Nanobody variants against a butterfly lipocalin-family protein

The target was a lipocalin/cytosolic fatty-acid binding domain-containing protein from butterflies (Papilionoidea), possibly just one domain of the full protein. Its site spanned several strands and loops, mixing aromatic and aliphatic side chains with polar and charged ones.

Target sequence: MYKNMVILFLFKIVQSQILQFGNCSNITTMDYFQIDKFLGKWYVIEQYPVWYEEDGHCAFKVFELCERRVRIQSGYVKDKIQYIVTVNSTYYSGDDAIFEIEKNNIDPVGVPLSVITTDYANYSLLYGCRVNENLQLKYMTAWILSRSLTLSPDILETAYRELNAIPDASSGYLQTVDHNESKCAYQWTAEIHAVNTSTND

Starting nanobody (VHH, 119 residues): QLQLVETGGGLVKPGGSLRLSCVVSGFPVLFYYMAWVRQAPGKELEWVSSIFDAFDTAYYEDSVKGRFTISTDNAKNTLYLQMSSLKPEDTAVYYCARNAYPVFPGKYWGQGTQVTVSS

The two are predicted to dock like this:
Amino acid sequence: MYKNMVILFLFKIVQSQILQFGNCSNITTMDYFQIDKFLGKWYVIEQYPVWYEEDGHCAFKVFELCERRVRIQSGYVKDKIQYIVTVNSTYYSGDDAIFEIEKNNIDPVGVPLSVITTDYANYSLLYGCRVNENLQLKYMTAWILSRSLTLSPDILETAYRELNAIPDASSGYLQTVDHNESKCAYQWTAEIHAVNTSTND
Amino acid sequence: QLQLVETGGGLVKPGGSLRLSCVVSGFPVLFYYMAWVRQAPGKELEWVSSIFDAFDTAYYEDSVKGRFTISTDNAKNTLYLQMSSLKPEDTAVYYCARNAYPVFPGKYWGQGTQVTVSS
Repeated sequence: MYKNMVILFLFKIVQSQILQFGNCSNITTMDYFQIDKFLGKWYVIEQYPVWYEEDGHCAFKVFELCERRVRIQSGYVKDKIQYIVTVNSTYYSGDDAIFEIEKNNIDPVGVPLSVITTDYANYSLLYGCRVNENLQLKYMTAWILSRSLTLSPDILETAYRELNAIPDASSGYLQTVDHNESKCAYQWTAEIHAVNTSTND
Repeated sequence: QLQLVETGGGLVKPGGSLRLSCVVSGFPVLFYYMAWVRQAPGKELEWVSSIFDAFDTAYYEDSVKGRFTISTDNAKNTLYLQMSSLKPEDTAVYYCARNAYPVFPGKYWGQGTQVTVSS
């Protein structure tokens, strides 16, 4: 009974976020990652569900180098308001292609982002996983990014194969981001800066 | 079928305490980022506190740190906000919400419960 009940809950949870029982798999990131070529704006073509972007459109990310940190801005439009959520990450030059994100009031899990592959000029595949070891419950994230509003079917299929090669990951969890011009119009911008205010000292 | 119902509001003197409850049906609170949001008369919505119980995380707006405690009871599928050392500035309608922040409010909110702190 416990196992059957858990399966039913996990099915419903897939609608808002990707949670599974089990540990995170070891992730092989891109070799020889060049952060300077990766910086700038990327449009989100497909992604795993993101809770603060629910019912949003026209999602994009901007990676900027700020005082030896990489600032990540996640933008989207909902109901004619453009939302821009800013999170700081730690990236060490010469290390693995991983952006470390501290838990905060917007991203309470703080899933680290691994660059699985990128050609810098057209697409990127990002993936992340964080586990609660006591519950054996993991939160997974993924993004297929493009420098353009679209991505060729051949490149998209390559990104699917690369994502599906990661244990427990699946292109089946991806949601397509709508970049229709009529849905991307906005009148106002809302800027939200993530903070770690739960720490008392 | 999703429903969030807040209770526990009322009139209390400064320095007093209240516990707000939010009984949830239709989804398990353990697996969602749950929030308390408030709106004072004539003011915009203000995020108060959030919890993602499955990842042992809770966050508080600066003005309520040390006075308010967010928690869940997973057996009752209920979200709580224990408020102490209440101030007149805490007077507001308090809402329980799933995946909510004031500037992007989400789809699933309760009806709210009034908290009034007055001498």

Residues are numbered sequentially along each chain, not by an antibody scheme. All structures and effects on binding were computed predictions, not measurements. Each round made one mutation in the parent sequence, meaning the best design up to that point.

1. N99L, in CDR3, ranked about level with the parent sequence, which was kept. Leucine rested against target Trp51, as asparagine had, so that contact apparently did not need an amide. Further along the loop, binder Pro102 replaced Val103 against target Ile192, and binder Phe104 lost its packing with target Trp51 and Tyr52, with no evident net effect.

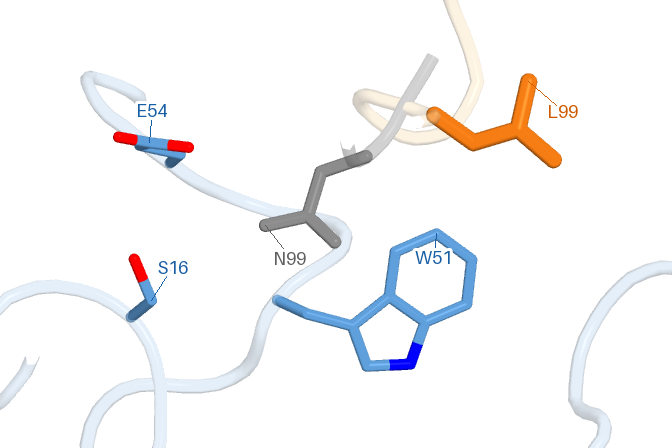
N99L is shown with the old side chain in gray, the new one in orange, and target Ser16, Trp51 and Glu54 in blue. Dashes in these pictures mark polar contacts in a single prediction; the text goes by what most predictions agree on, which may be fewer bonds.

2. Y33L, in CDR1, was predicted to diminish binding. The tyrosine had lain against target Trp51, Asn105 and Pro108 while hydrogen bonding to the Asn105 backbone. Leucine is hydrophobic but has neither a flat ring nor a hydroxyl, and those losses probably explained the drop. The variant could not be placed reliably on the target.

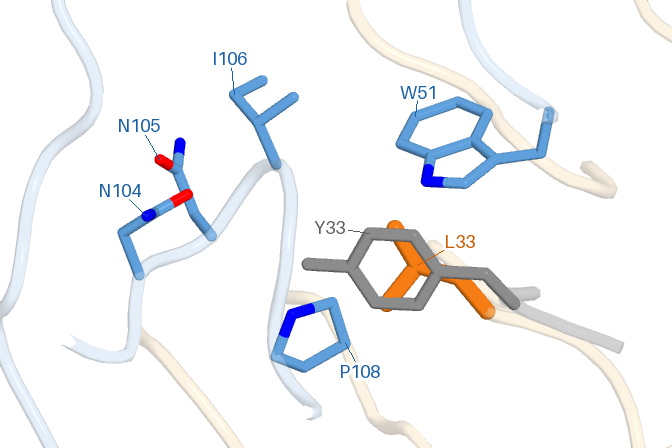
Y33L is shown with target Trp51, Asn105 and Pro108.

3. With F104V in CDR3, the design ranked far worse. Phenylalanine had sat among target Trp51, Tyr52, Tyr83, Ile106 and Ile192, a hydrophobic cluster well suited to an aromatic ring. Valine was probably too short to span it, and no dependable model of the complex emerged.

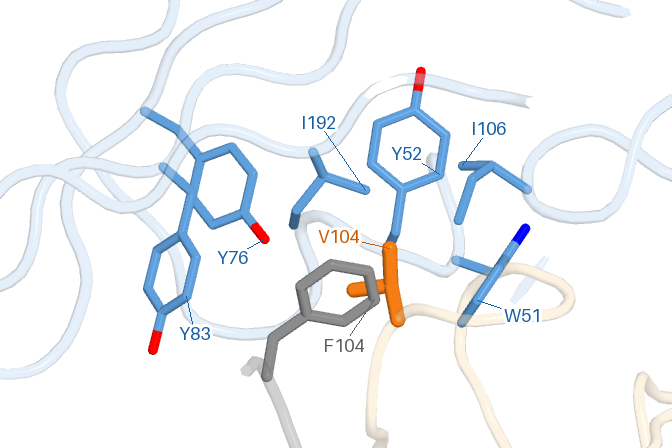
F104V is overlaid on the parent pose among target Trp51, Tyr52, Tyr83, Ile106 and Ile192.

4. R98T, at the base of CDR3, was predicted to diminish binding sharply. The arginine had made no consistent contact with the target, and the variant's placement was uncertain, so contacts did not explain the result. An arginine here often helps organize CDR3 in antibody domains, which made an indirect effect on loop shape plausible.

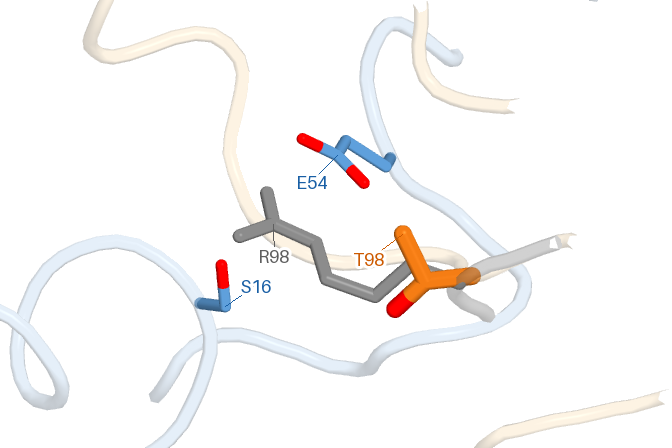
R98T is overlaid on the parent pose with target Ser16 and Glu54.

5. Y33I, in CDR1, ranked worse than the parent sequence and left the binding mode unresolved. Like leucine, isoleucine could not supply tyrosine's hydrogen bond to the target Asn105 backbone, or a ring to lay against target Trp51 and Pro108. The two substitutions suggested that hydrophobicity alone was insufficient, without separating the value of the ring from that of the hydroxyl.

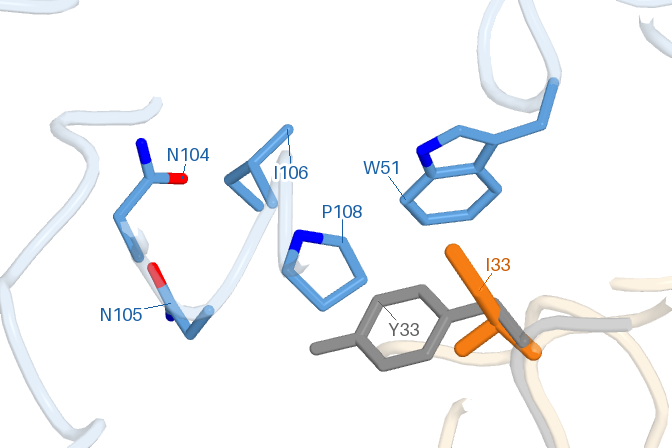
Y33I appears beside target Trp51, Asn105 and Pro108.

6. The CDR3 mutation Y101R ranked far worse. Tyrosine had leaned on target Ile106, part of the hydrophobic cluster that also held binder Phe104. A flexible, positively charged arginine was probably a poor substitute on that surface, although the variant's position was too uncertain to show where the side chain went.

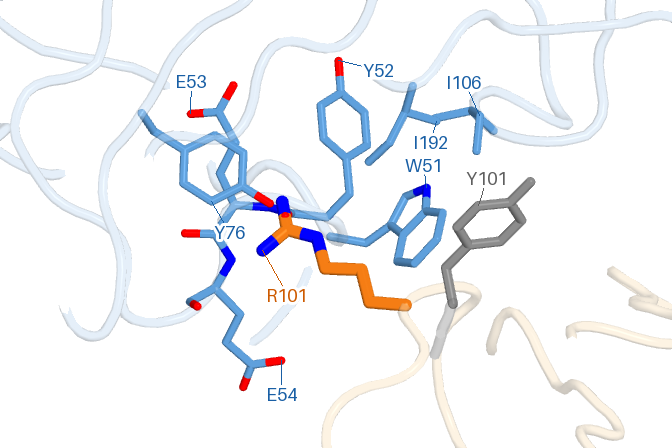
Y101R is overlaid on the parent pose near target Trp51, Tyr52, Glu54 and Ile106.

7. N99D, in CDR3, was predicted to boost binding, and the variant became the parent sequence. Aspartate kept the contact with target Trp51 and added a hydrogen bond to target Ser16. A carboxylate is a stronger acceptor than the similarly sized amide, and leucine offered no acceptor, which may explain the advantage. The gain came even though binder Thr57 lost contact with target Lys103 and Pro108, and binder Tyr59 lost its hydrogen bond to the target Asn104 backbone.

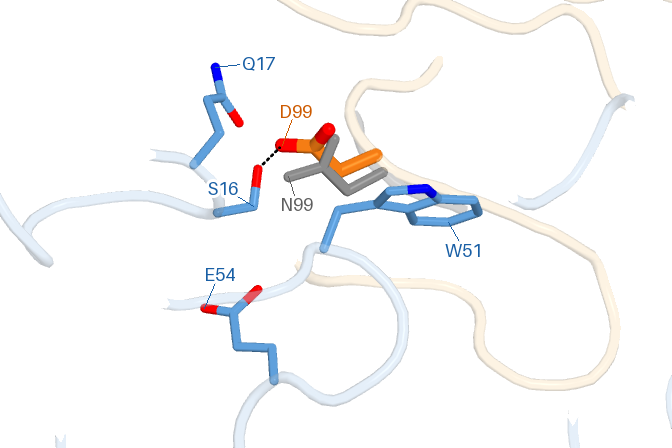
N99D is shown with target Ser16, Gln17, Trp51 and Glu54.

8. A58T, in CDR2, ranked worse than the new parent sequence. Both alanine and threonine only grazed target Ser198 and Thr199. Elsewhere, binder Tyr59 regained its hydrogen bond to the target Asn104 backbone, and binder Tyr101 formed one with target Asn105. These contacts did not account for the decline, and extra hydrogen bonds were evidently no guarantee of a better rank.

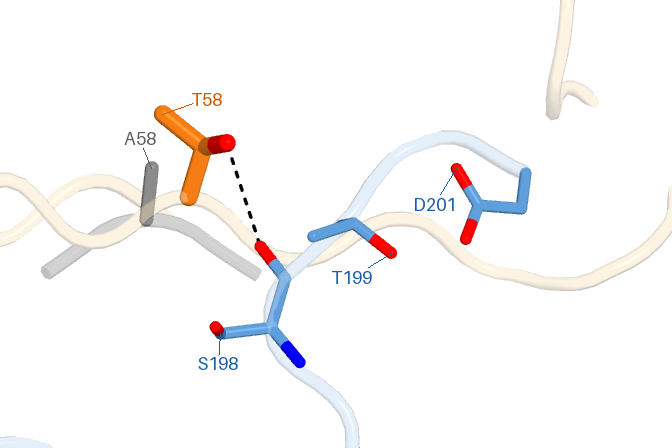
A58T appears beside target Ser198, Thr199 and Asp201.

9. F52D, in CDR2, was predicted to diminish binding greatly. The phenylalanine ring had covered target Val109 and Tyr139, whereas the aspartate variant found no convincing orientation. A small charged group is costly to strip of water and offers little nonpolar surface in return, which probably made it a poor partner for this patch.

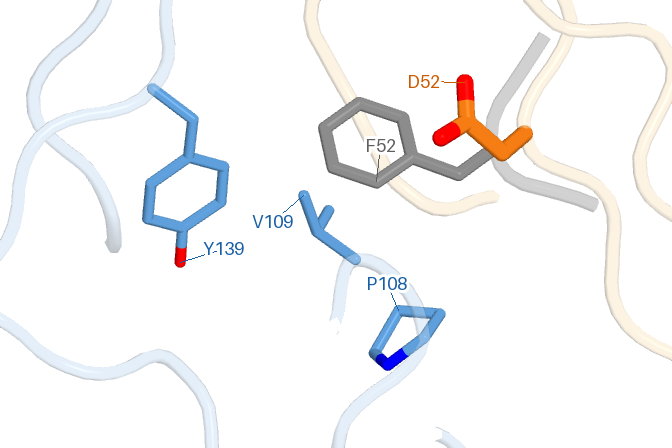
F52D is overlaid on the parent pose with target Pro108, Val109 and Tyr139.

10. Y33I, now made in the parent sequence carrying Asp99, ranked far worse. Again the complex could not be modelled with confidence. The CDR3 change evidently did not compensate for removing this CDR1 tyrosine, whose packing on target Trp51, Asn105 and Pro108 and bond to the Asn105 backbone seemed important in both backgrounds.

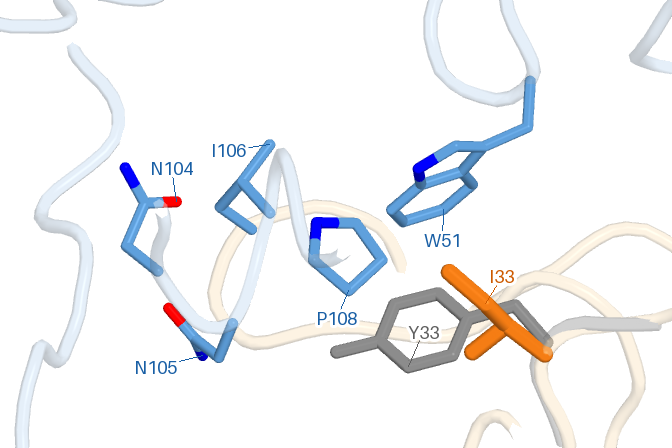
Y33I is overlaid on the parent pose beside target Trp51, Asn105 and Pro108.

11. Introducing L30K into CDR1 made the design rank far worse. Leucine had only brushed target Leu135, and the lysine variant had no reliable placement, so direct contacts said little about so large a drop. The leucine may have supported the shape of CDR1, or a charge may have been unwelcome in its surroundings.

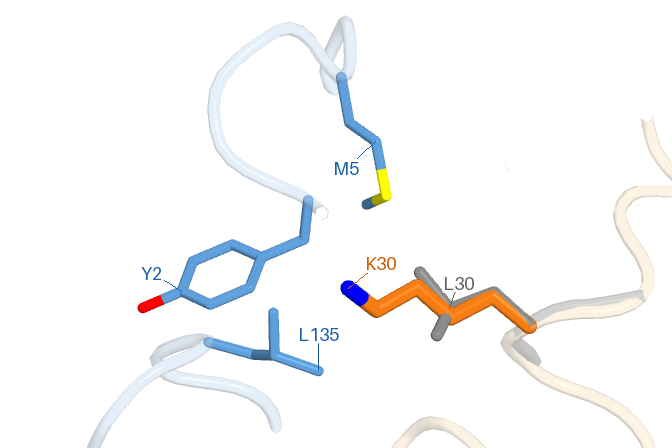
L30K is overlaid on the parent pose with target Tyr2, Met5 and Leu135.

12. F55L, in CDR2, was predicted to diminish binding severely. Phenylalanine had reached across target Leu19, Val109, Val131, Asn132, Lys138 and Tyr139, a broad surface formed mostly by strands. Leucine preserved the nonpolar character, yet the variant could not be positioned with any certainty. The likeliest reading was that this surface needed the area and flatness of a ring.

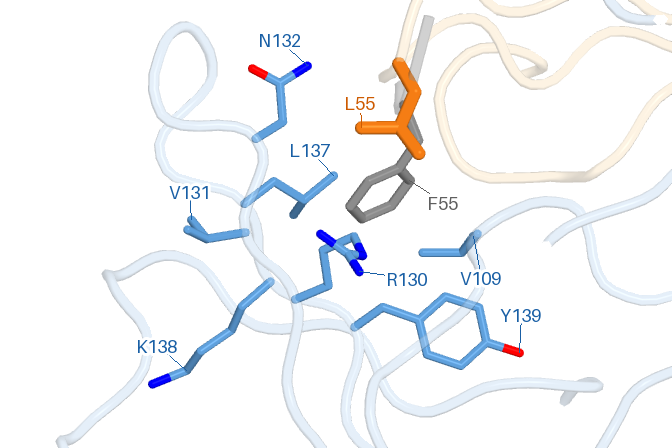
F55L is overlaid on the parent pose among target Val109, Val131, Asn132, Lys138 and Tyr139.

13. The A100S variant, altered in CDR3, ranked far worse. Alanine had made only marginal contact with target Trp51, and serine gave no trustworthy arrangement to compare, so the contacts left this result unexplained. Possibly the added hydroxyl disturbed the loop's conformation or was awkward to accommodate near the tryptophan.

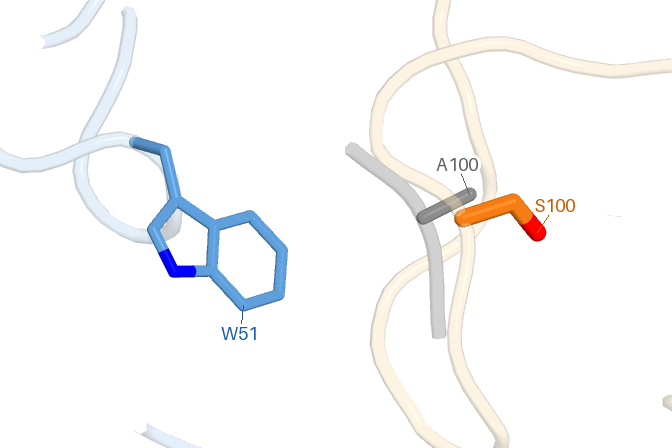
A100S is shown next to target Trp51.

14. Y59F, in CDR2, ranked better and was carried forward. Tyrosine had contacted target Asn104, Asn105, Pro108 and Ser198; phenylalanine kept all but Ser198 and added Lys103 and Thr197. The hydroxyl had made no hydrogen bond to the target in the parent sequence, so removing it may have let the ring settle more comfortably. Binder Thr57 also regained target Lys103 and bonded to the Pro108 backbone, and binder Phe55 reached target Leu137, while the bond from binder Asp99 to target Ser16 dropped out.

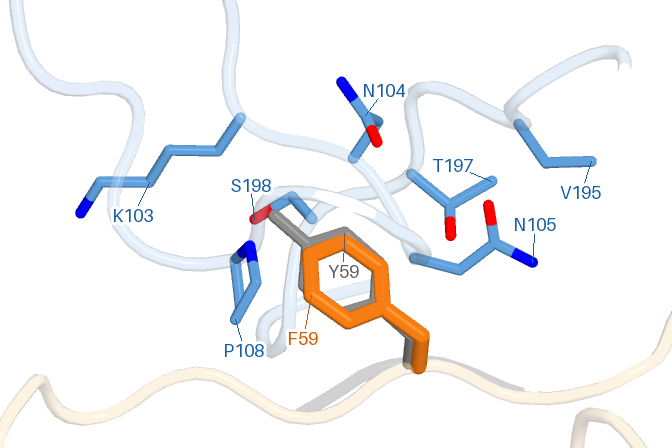
Y59F appears with target Lys103, Asn104, Asn105, Pro108 and Thr197.

15. T57S, also in CDR2, was predicted to boost binding and joined the parent sequence. Serine retained threonine's packing against target Pro108 and the hydrogen bond to its backbone, but exchanged packing on target Lys103 for a hydrogen bond. The backbone of binder Phe55 bonded to that lysine too, while binder Phe31 lost contact with target Leu19. Removing the methyl group probably gave the lysine room to reach these polar partners.

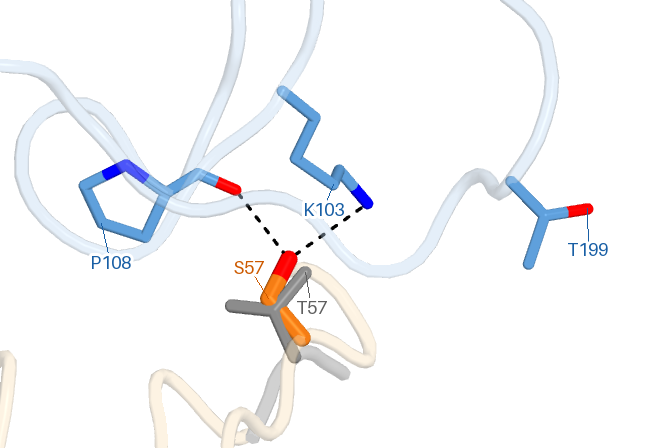
T57S is shown with target Lys103, Pro108 and Thr199.

16. With F59E in CDR2, the design ranked far worse. The ring had lain along target Lys103, Asn104, Asn105, Pro108 and Thr197, and the glutamate variant had no well-defined binding mode. Although a nearby lysine might seem to invite an acid, the results for tyrosine, phenylalanine and glutamate suggested that this largely polar loop favored a flat packing surface.

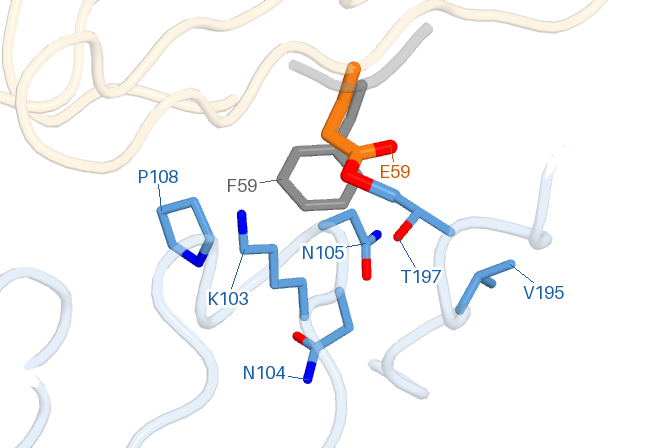
F59E is shown beside target Lys103, Asn104, Asn105, Pro108 and Thr197.

17. D99W, in CDR3, was predicted to diminish binding by a wide margin. In this parent sequence, aspartate touched target Trp51 and once more hydrogen bonded to Ser16; tryptophan did neither and merely skimmed target Asn105. Binder Phe104 lost target Trp51 and Tyr52, and binder Val103 traded target Ile192 for Lys78. New contacts from binder Tyr32 to target Val14 and binder Pro102 to target Ile192 did not compensate. Since leucine had caused similar Phe104 losses without penalty, tryptophan's bulk and the missing carboxylate were likelier causes.

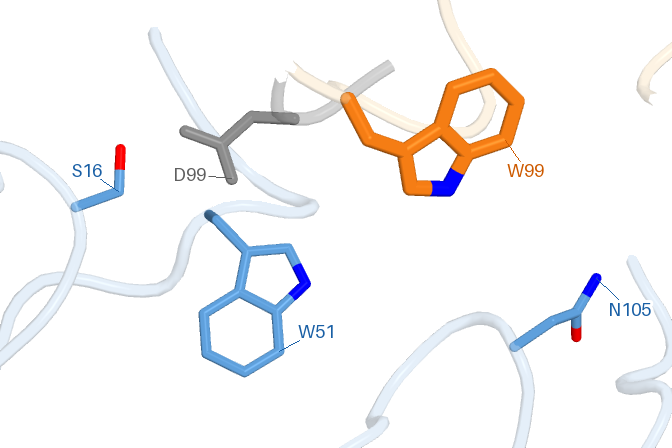
D99W appears with target Ser16, Trp51 and Asn105.

18. Y32D, in CDR1, ranked worse. Tyrosine had rested against target Gln17, whereas the shorter aspartate made only glancing contact with target Ile13 and Gln17. Binder Tyr101 also lost its packing against target Ile106, suggesting that the ring at position 32 both covered the target and helped position neighboring CDR3.

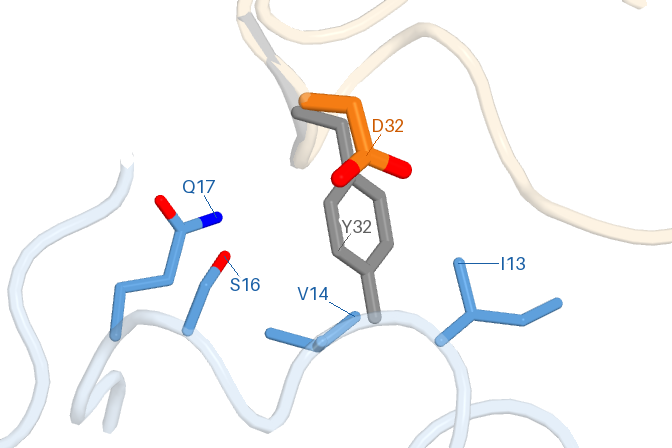
Y32D is shown with target Ile13, Val14, Ser16 and Gln17.

The best design overall came from round 15 and carried N99D, Y59F and T57S. It ranked far better than the starting nanobody, and its interface was predicted with confidence.

Final sequence: QLQLVETGGGLVKPGGSLRLSCVVSGFPVLFYYMAWVRQAPGKELEWVSSIFDAFDSAFYEDSVKGRFTISTDNAKNTLYLQMSSLKPEDTAVYYCARDAYPVFPGKYWGQGTQVTVSS

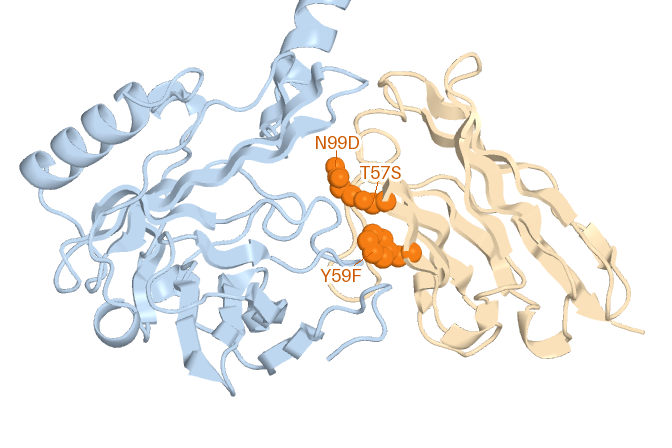
The whole final complex is shown with the target in pale blue, the binder in pale orange, and side chains that differ from the start as orange spheres.

Overall, the predictions favored aromatic side chains across all three binder loops. Binder Tyr33 bridged target Trp51 and the loop around Asn105, binder Phe52 and Phe55 covered target Val109 and Tyr139, and binder Tyr101 and Phe104 engaged the cluster around target Trp51 and Ile106. Binder Tyr32 added packing against target Gln17. At binder position 59, a ring without a hydroxyl ranked best of those tried.

Among these rings, the predictions favored small polar residues: binder Ser57 facing target Lys103 and the Pro108 backbone, and binder Asp99 near target Ser16. The final model also placed binder Phe31 on target Leu137, framework Trp47 on target Asn105, binder Val103 on target Tyr83 and Ile192, and binder Lys107 in a salt bridge with target Glu54, though no round tested those positions.

The predictions argued against replacing interface rings with aliphatic or charged side chains, and against a residue as bulky as tryptophan at binder position 99. They also favored keeping binder Leu30, Ala58, Arg98 and Ala100, where the mutations tried ranked worse or far worse despite little direct contact with the target.